Scientist: The target is the Winged helix DNA-binding domain-containing protein: MSEDGFDLIIHAPNRLKICALLDSVERAEFGVVQERLGVSASVLSKHVGVLMDAGYVRQDKAVRDTRQRVWLLLTSAGREAYRGHVAALHEIVAQASEPAVGGGDA

The starting antibody Fv, numbered sequentially along each chain: VH: EVQLVQSGAEVKKPGASVKVSCKASGYNFALGVVHWVRQAPGQGLEWIGYIAGLTGRTTYRRKFQGRVTMTADTSTSTVYMELSSLRSEDTAVYYCARIDHNLGALAYWGQGTLVTVSS VL: DVQVTQSPSSLSASVGDRVTITCRSSQSSDNGFAWLYFSWYLHKPGKAPQLLIYEASSRLSGVPDRFSGSGSGTDFTLTISSLQPEDFATYYCQQQDDNRLTFGQGTKVEIK

In silico complex, binder last:
């Protein structure tokens, strides 16, 4: 019960960062996300593919200055899943901070 | 490259439930979103909902909320759609289908499963 | 949810005819990107639906060039420039919004 909302798809460093960035905006250009994460285009594309296969992210394509640009956004399901995952992480950290065993305190 | 193979035809009575399977091959379907679409006799295509096979997360069209349950079994690359409290108007061919993300469209379809509901 | 109205419901045509099918979407607020998730399908009895057009106007590989799609915003059109015997089928438009799918009602194209 304490790990309800914990999401193994989102719980990877790069995918967590992607979701965090996309949660703060309506959409972001692929290149902007790539720059913020500091990863290669192929690494970003792989993680975006996993998020799309989970139904969490979609891409919108548009022509800008005669070049195709790819925009990324969270779906409603993705935003809900990300925020649920963050809540579950917070719960895990709170539980781990509780005294368990140890030296007594005077 | 992706093939979707569905379970066989079913005959059911009103009030019963039916569970249709859709097995994916060519890649692990647990990494993909599977949509379910039906067509009743003389009617058009109707979207039912989807399951993200990787996470088990589902979204259902409101019309089916409370009567449909979709599940996934990653060990067999299979998703299931169960429709309960069947009525005669649920008689239809049921399809599973997947979006190709590069196309943004349903590029992969199962062969269809006829479900007949009759008294 | 997005609503999609497809017309006509049916039509009769002869081989060689030009056929036009239209869809109108209720959604217009997607910053002009709605066309990215607009597609057309062909459906024959006893077979699964087949994708023809994706992104409103892009033909799937192997689809003959007599099939063309157009449109943006809320109005979308499928045209068959010269109908062939294998083209007698029911055609559906479909729009995706937030992973939710909406099909038009379908257009049955019959031999005249």
């Amino acid at each position: 019960m304490s790990e309800d909302g914990f999401d193994l798809i989102i719980h990877a460093p790069n995918r967590l960062k992607i979701c965090a960035l996309l949660d703060s905006v309506e959409r972001a250009e692929f290149g902007v996300v790539q720059e913020r994460l500091g990863v290669s285009a192929s690494v970003l594309s792989k993680h975006v593919g996993v998020l799309m296969d989970a139904g969490y992210v979609r891409q919108d394509k548009a022509v800008r200055d005669t070049r195709q640009r790819v925009w990324l956004l969270l779906t409603s399901a993705g935003r809900e899943a990300y925020r649920g995952h963050v809540a579950a992480l917070h719960e895990i950290v709170a539980q781990a901070s509780e005294p368990a065993v140890g030296g007594g305190d005077a | 490259e992706v093939q979707l193979v569905q379970s066989g035809a079913e005959v059911k009575k009103p009030g019963a439930s039916v569970k249709v399977s859709c097995k994916a091959s060519g890649y692990n379907f647990a990494l993909g979103v599977v949509h379910w679409v039906r067509q009743a006799p003389g009617q058009g295509l109707e979207w039912i909902g989807y399951i993200a096979g990787l996470t088990g997360r589902t979204t259902y069209r409101r019309k089916f909320q409370g009567r449909v349950t979709m599940t996934a079994d990653t060990s067999t690359s299979t998703v299931y759609m169960e429709l309960s409290s069947l009525r005669s108007e649920d008689t239809a061919v049921y399809y599973c289908a997947r979006i190709d993300h590069n196309l943004g469209a349903l590029a992969y379809w199962g062969q269809g499963t006829l479900v007949t509901v009759s008294s | 949810d997005v609503q999609v109205t497809q017309s006509p419901s049916s039509l009769s045509a002869s081989v060689g005819d030009r056929v036009t099918i239209t869809c109108r979407s209720s959604q217009s607020s997607d910053n002009g990107f709605a066309w990215l998730y607009f597609s057309w399908y062909l459906h024959k009895p006893g077979k699964a639906p087949q994708l023809l057009i994706y992104e409103a106007s892009s033909r799937l590989s192997g689809v003959p060039d007599r099939f063309s799609g157009s449109g943006s915003g809320t109005d979308f059109t499928l045209t068959i420039s010269s109908l062939q015997p294998e083209d007698f089928a029911t055609y559906y438009c479909q729009q995706q919004d937030d992973n939710r799918l909406t099909f038009g009602q379908g257009t049955k194209v019959e031999i005249k």

Colleague: All structures and effects on binding here are a prediction model's presumably sensible guesses, rather than measurements.

Scientist: What happens in the first trial, heavy-chain V33W + L54A?

Colleague: Heavy-chain V33 shares a backbone hydrogen bond with target D53, and heavy-chain L54 rests against target I9. The pair is predicted to be strongly deleterious, with no reliable binding pose. Tryptophan may crowd the interface, or alanine may give up hydrophobic contact. The start remains our baseline, the best design so far.

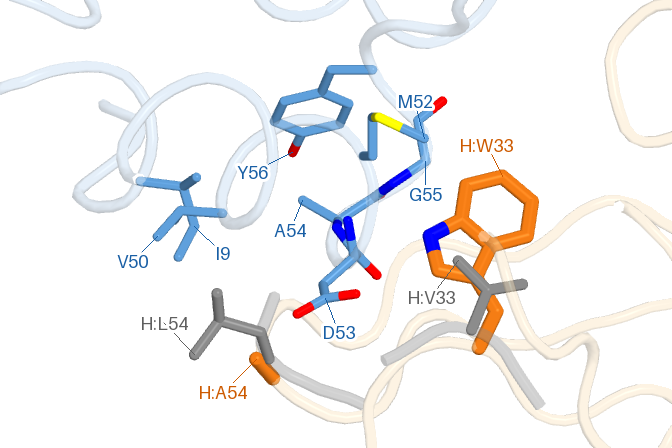
Heavy-chain V33W + L54A near target I9, D53 and A54, with old side chains gray, new ones orange and target residues blue. Here and below, any dashes link polar atoms that lie close in one sampled model; the discussion ignores those that don't recur across predictions.

Scientist: And heavy-chain L54Y, at that leucine beside target I9?

Colleague: It is predicted to be neutral, so leucine stays. Tyrosine still meets target I9, suggesting either side chain can cover it. Heavy-chain A52 and T55 lose contact with target A54 and I9 respectively, while light-chain F33 gains target K61.

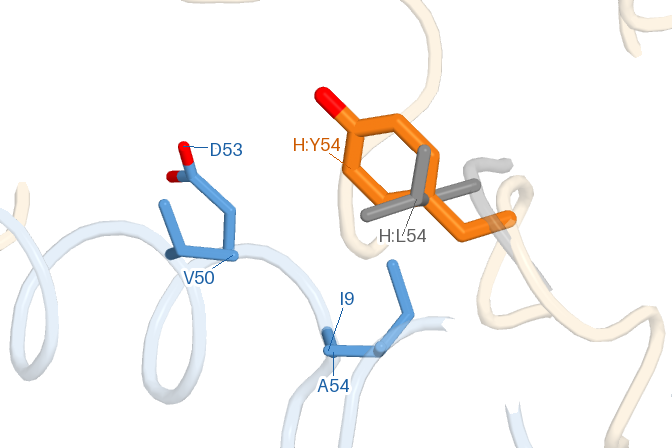
Heavy-chain L54Y with target I9, V50, D53 and A54.

Scientist: How about light-chain F33M + N99G?

Colleague: The phenylalanine lies against target R27 and D60, and the asparagine hydrogen-bonds to the backbone of target G55. A strongly deleterious effect is predicted, and the pose becomes uncertain. Losing either the ring or the amide could be responsible.

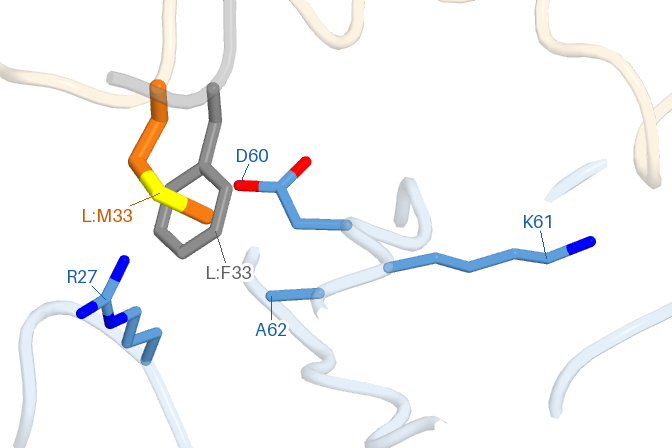
Light-chain F33M with target R27, D60, K61 and A62.

Scientist: What does heavy-chain H101T do?

Colleague: This CDR-H3 histidine touches target M52 and D53, hydrogen-bonding to the latter. The swap is predicted to be deleterious. No dependable pose emerges, but threonine is probably too short to do both jobs on that helix.

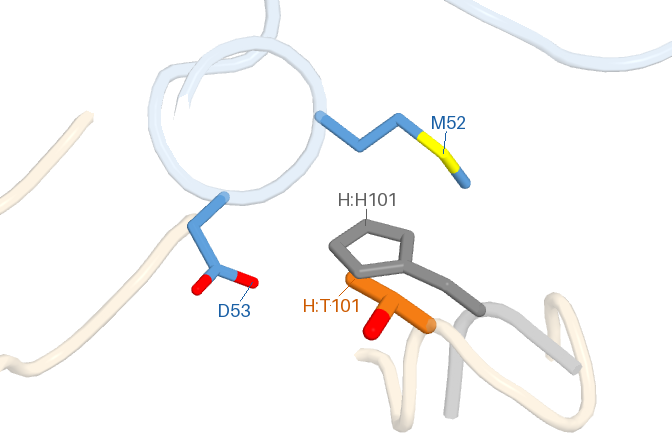
Heavy-chain H101T with target M52 and D53.

Scientist: And light-chain G32E, in CDR-L1?

Colleague: The glycine has no stable contact with the target. Glutamate is predicted to be beneficial and joins the baseline. It makes no stable contact here either, and heavy-chain A52 and T55 ease away from target A54 and I9, so the contacts don't explain the gain.

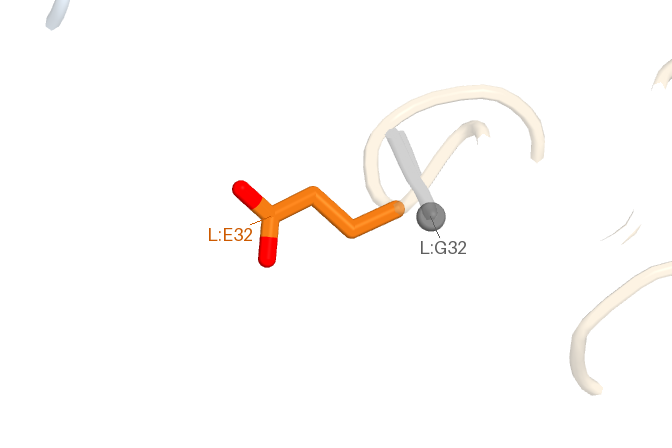
Light-chain G32E, with no target residue near enough to draw.

Scientist: From that baseline, what about light-chain N99E?

Colleague: It replaces the asparagine bonded to target G55 and is predicted to be strongly deleterious. The binder can't be placed reliably. Glutamate is longer, charged and unable to donate a hydrogen bond from its side chain, any of which might spoil the fit.

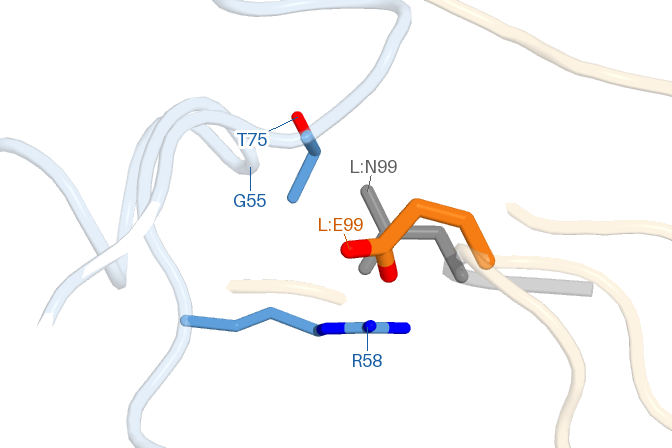
Light-chain N99E with target G55, R58 and T75.

Scientist: How does heavy-chain Y50F + light-chain D97E fare?

Colleague: The tyrosine only grazes target A77, as the aspartate does target R58. Together the swaps are predicted to be deleterious, leaving the pose unresolved. Such faint contacts explain little, though the original residues might help shape their loops.

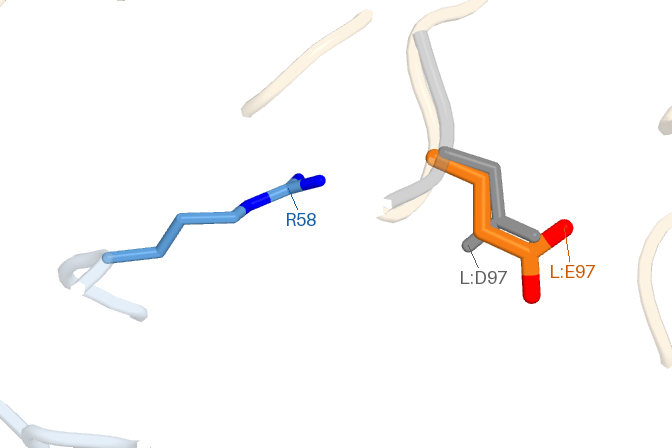
Light-chain D97E with target R58.

Scientist: What of heavy-chain G32L + light-chain D98P?

Colleague: The glycine brushes target D53, while the aspartate sits against target S76, hydrogen-bonding to its backbone and side chain. This trial is predicted to be strongly deleterious, with no trustworthy pose. Proline cannot reproduce the aspartate's bonding, and leucine may not fit where glycine does; either could account for it.

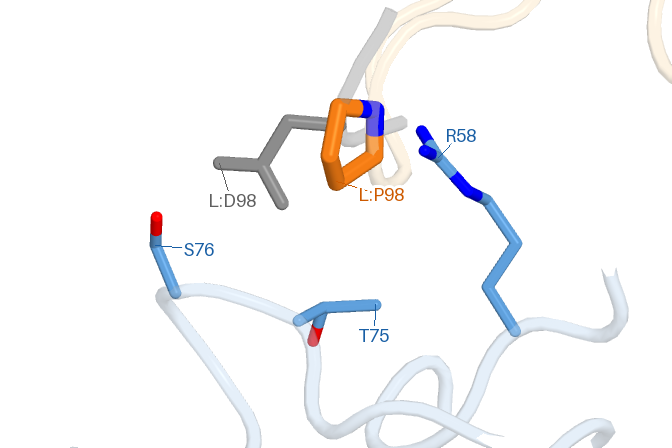
Light-chain D98P with target R58, T75 and S76.

Scientist: And heavy-chain L103Y + light-chain L36P?

Colleague: The heavy-chain leucine has no lasting target contact, whereas the light-chain one touches target D60 and K61. The prediction is strongly deleterious, and the pose is unclear. Proline might distort CDR-L1 beside the target strand, but tyrosine could also disturb CDR-H3.

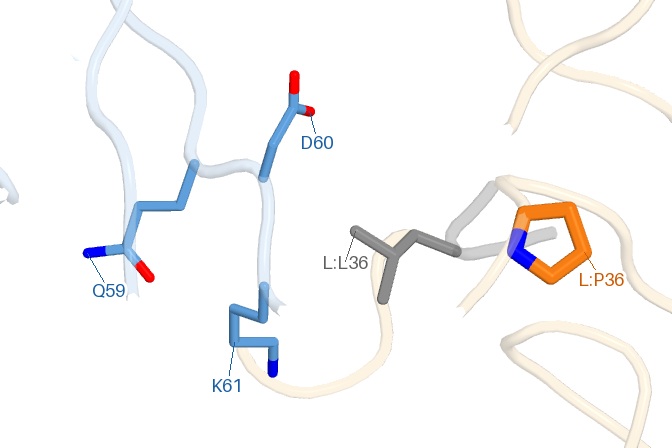
Light-chain L36P laid onto the earlier design's pose, with target Q59, D60 and K61.

Scientist: What happens with light-chain F33V?

Colleague: In this baseline, the ring touches target R27, D60, K61 and W71. Valine is predicted to be deleterious. It keeps only target D60, presumably because a small branched side chain can't span the same surface.

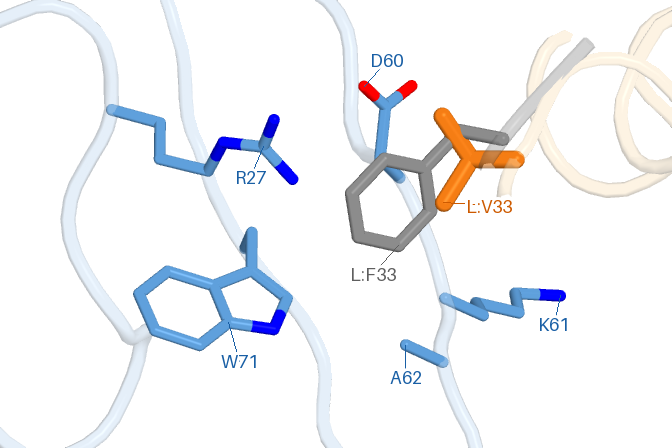
Light-chain F33V with target R27, D60, K61 and W71.

Scientist: Then what about heavy-chain F29R + light-chain F33W?

Colleague: That changes the same ring, along with a heavy-chain residue that has no regular target partner. The combination is predicted to be neutral and isn't kept. The arginine finds no steady partner, while tryptophan retains target R27, D60 and W71 and trades K61 for A62. A broad aromatic face seems to suit this spot, although the swaps could be offsetting each other.

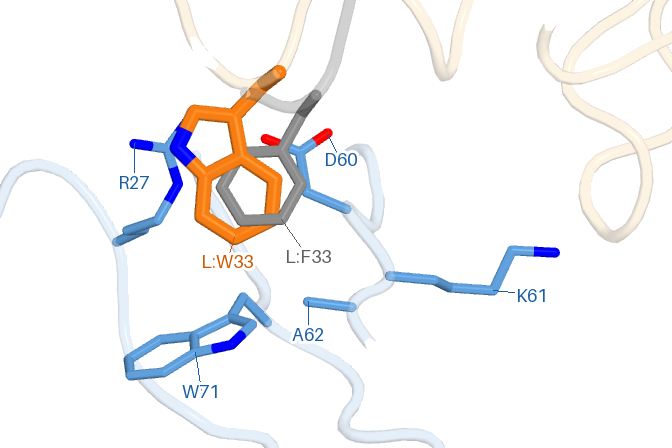
Light-chain F33W with target R27, D60, A62 and W71.

Scientist: What does light-chain N99G do alone?

Colleague: Removing the side chain that bonds to target G55 is predicted to be strongly deleterious. No reliable pose remains, perhaps because the bond is gone and glycine loosens CDR-L3. This swap could therefore explain the earlier result with light-chain F33M, whose own effect stays unknown.

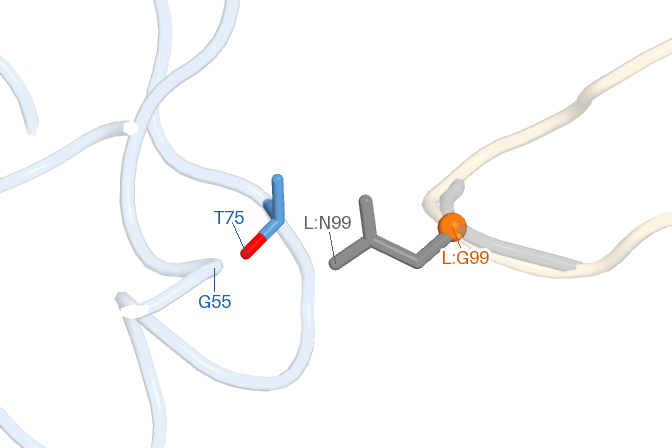
Light-chain N99G with target G55 and T75.

Scientist: And heavy-chain G53A, in CDR-H2?

Colleague: The glycine makes no consistent target contact. A neutral effect is predicted, so the baseline stands. Alanine makes none either, and there seems to be room for its methyl group.

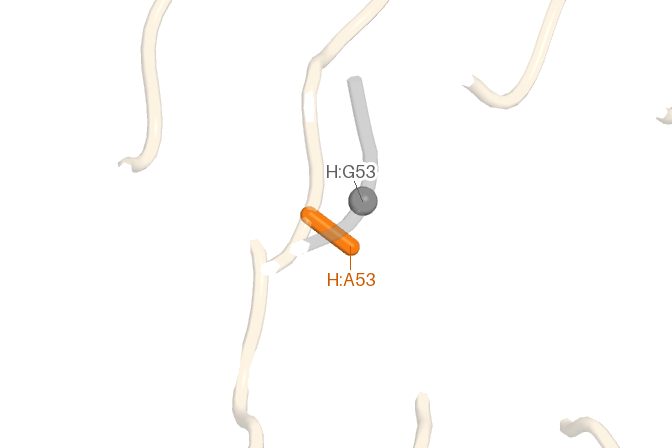
Heavy-chain G53A, with no target residue within drawing distance.

Scientist: How about its neighbour, heavy-chain A52L?

Colleague: The alanine just skims target A54. Leucine is predicted to be strongly beneficial, and it enters the baseline alongside light-chain G32E. It settles against target Y56, so the longer hydrophobic side chain probably fills space that alanine leaves empty.

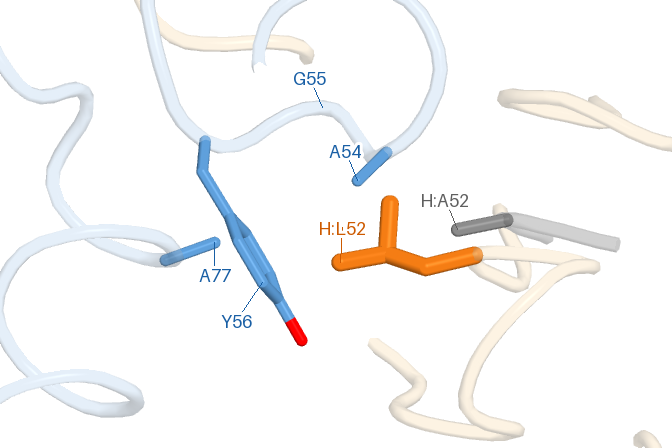
Heavy-chain A52L with target A54, G55, Y56 and A77.

Scientist: What comes of light-chain E32W + N99Q?

Colleague: In the current baseline, the glutamate forms a salt bridge with target R64, and the asparagine still bonds to target G55. The pair is predicted to be deleterious. Tryptophan only grazes target A62, while glutamine keeps the backbone bond and touches target G55 and T75. The lost salt bridge is a plausible cause, but a cost from the longer amide can't be excluded.

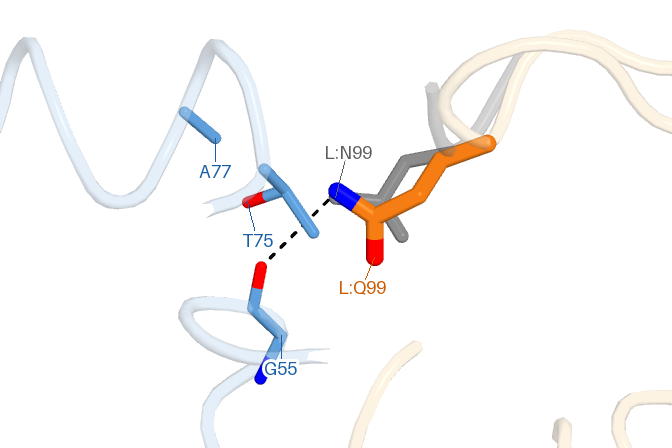
Light-chain N99Q with target G55, T75 and A77.

Scientist: And heavy-chain R57V?

Colleague: This arginine forms a salt bridge with target D7, hydrogen-bonds to target Y56 and lies against both that tyrosine and target A81. Replacing it is predicted to be deleterious. Valine holds no steady contact, likely because it lacks both the reach and the charge.

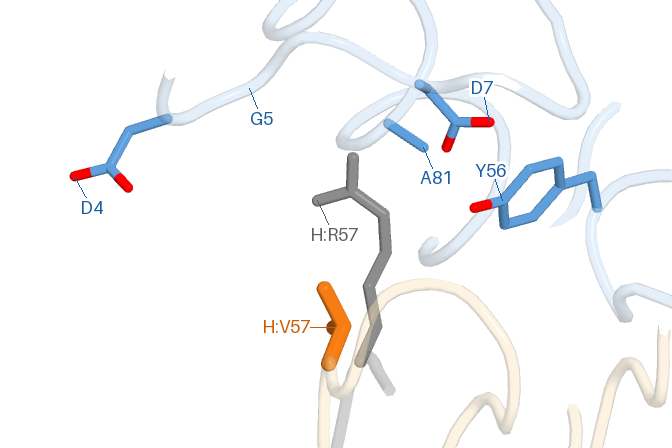
Heavy-chain R57V with target D7, Y56 and A81.

Scientist: How does heavy-chain G32S + light-chain L36R fare?

Colleague: The glycine lightly touches target D53, and the leucine rests on target D60 and K61. This trial is predicted to be beneficial, and both swaps are kept. Serine still only brushes target D53. Arginine hydrogen-bonds to the backbone of target Q59 and lies against target K61, despite their like charges. Light-chain W35 and Y37 also gain contact with target K61 and Q59 respectively. A closer fit along the strand may outweigh the repulsion, though neither swap can be credited alone.

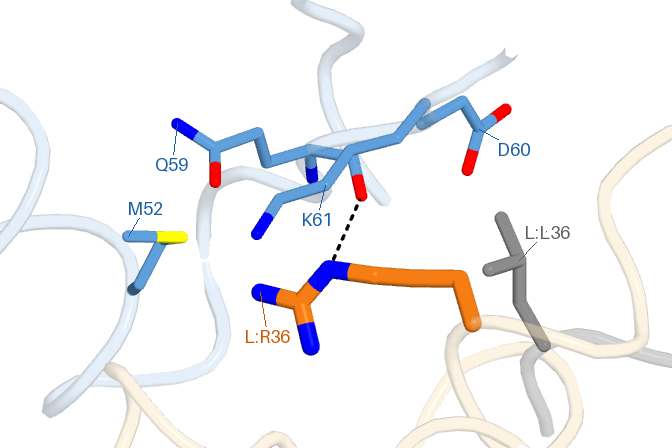
Light-chain L36R with target M52, Q59, D60 and K61.

Scientist: Which design ranks highest overall?

Colleague: The one carrying heavy-chain G32S + A52L and light-chain G32E + L36R: VH: EVQLVQSGAEVKKPGASVKVSCKASGYNFALSVVHWVRQAPGQGLEWIGYILGLTGRTTYRRKFQGRVTMTADTSTSTVYMELSSLRSEDTAVYYCARIDHNLGALAYWGQGTLVTVSS VL: DVQVTQSPSSLSASVGDRVTITCRSSQSSDNEFAWRYFSWYLHKPGKAPQLLIYEASSRLSGVPDRFSGSGSGTDFTLTISSLQPEDFATYYCQQQDDNRLTFGQGTKVEIK

Relative to the start, these swaps together are predicted to be strongly beneficial, and the interface is modelled with confidence.

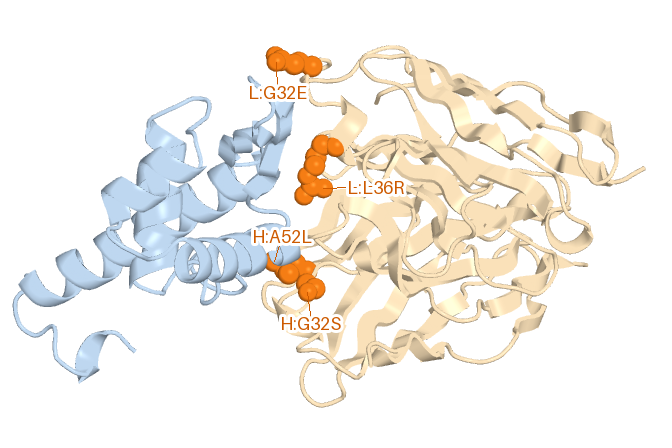
The whole final complex, with the target pale blue, the binder pale orange and side chains that differ from the start as orange spheres.

Scientist: So what does this target want from a binder?

Colleague: The predictions favor hydrophobic cover over target I9, A54 and Y56, with leucine at heavy-chain 52 and leucine or tyrosine at heavy-chain 54. Target D53 takes polar partners: a salt bridge from heavy-chain R98 and hydrogen bonds from heavy-chain H101 and the backbone of heavy-chain V33. Arginine is preferred to valine at heavy-chain 57, although its contacts aren't evident in the final model.

Along the target's strands, they favor an aromatic ring at light-chain 33, glutamate at light-chain 32 facing target R64, and light-chain R36, in the company of heavy-chain S32. Light-chain Y37 bonds to the backbone of target Q59, and light-chain E55 pairs with target K61. In CDR-L3, light-chain N99 offers an amide to target G55, and light-chain D98 bonds to target S76.

They argue against glycine or glutamate at light-chain 99, valine at light-chain 33 and threonine at heavy-chain 101. Proline at light-chain 36 or 98 and bulky residues at heavy-chain 32 or 33 also look risky, though that evidence comes only from paired swaps.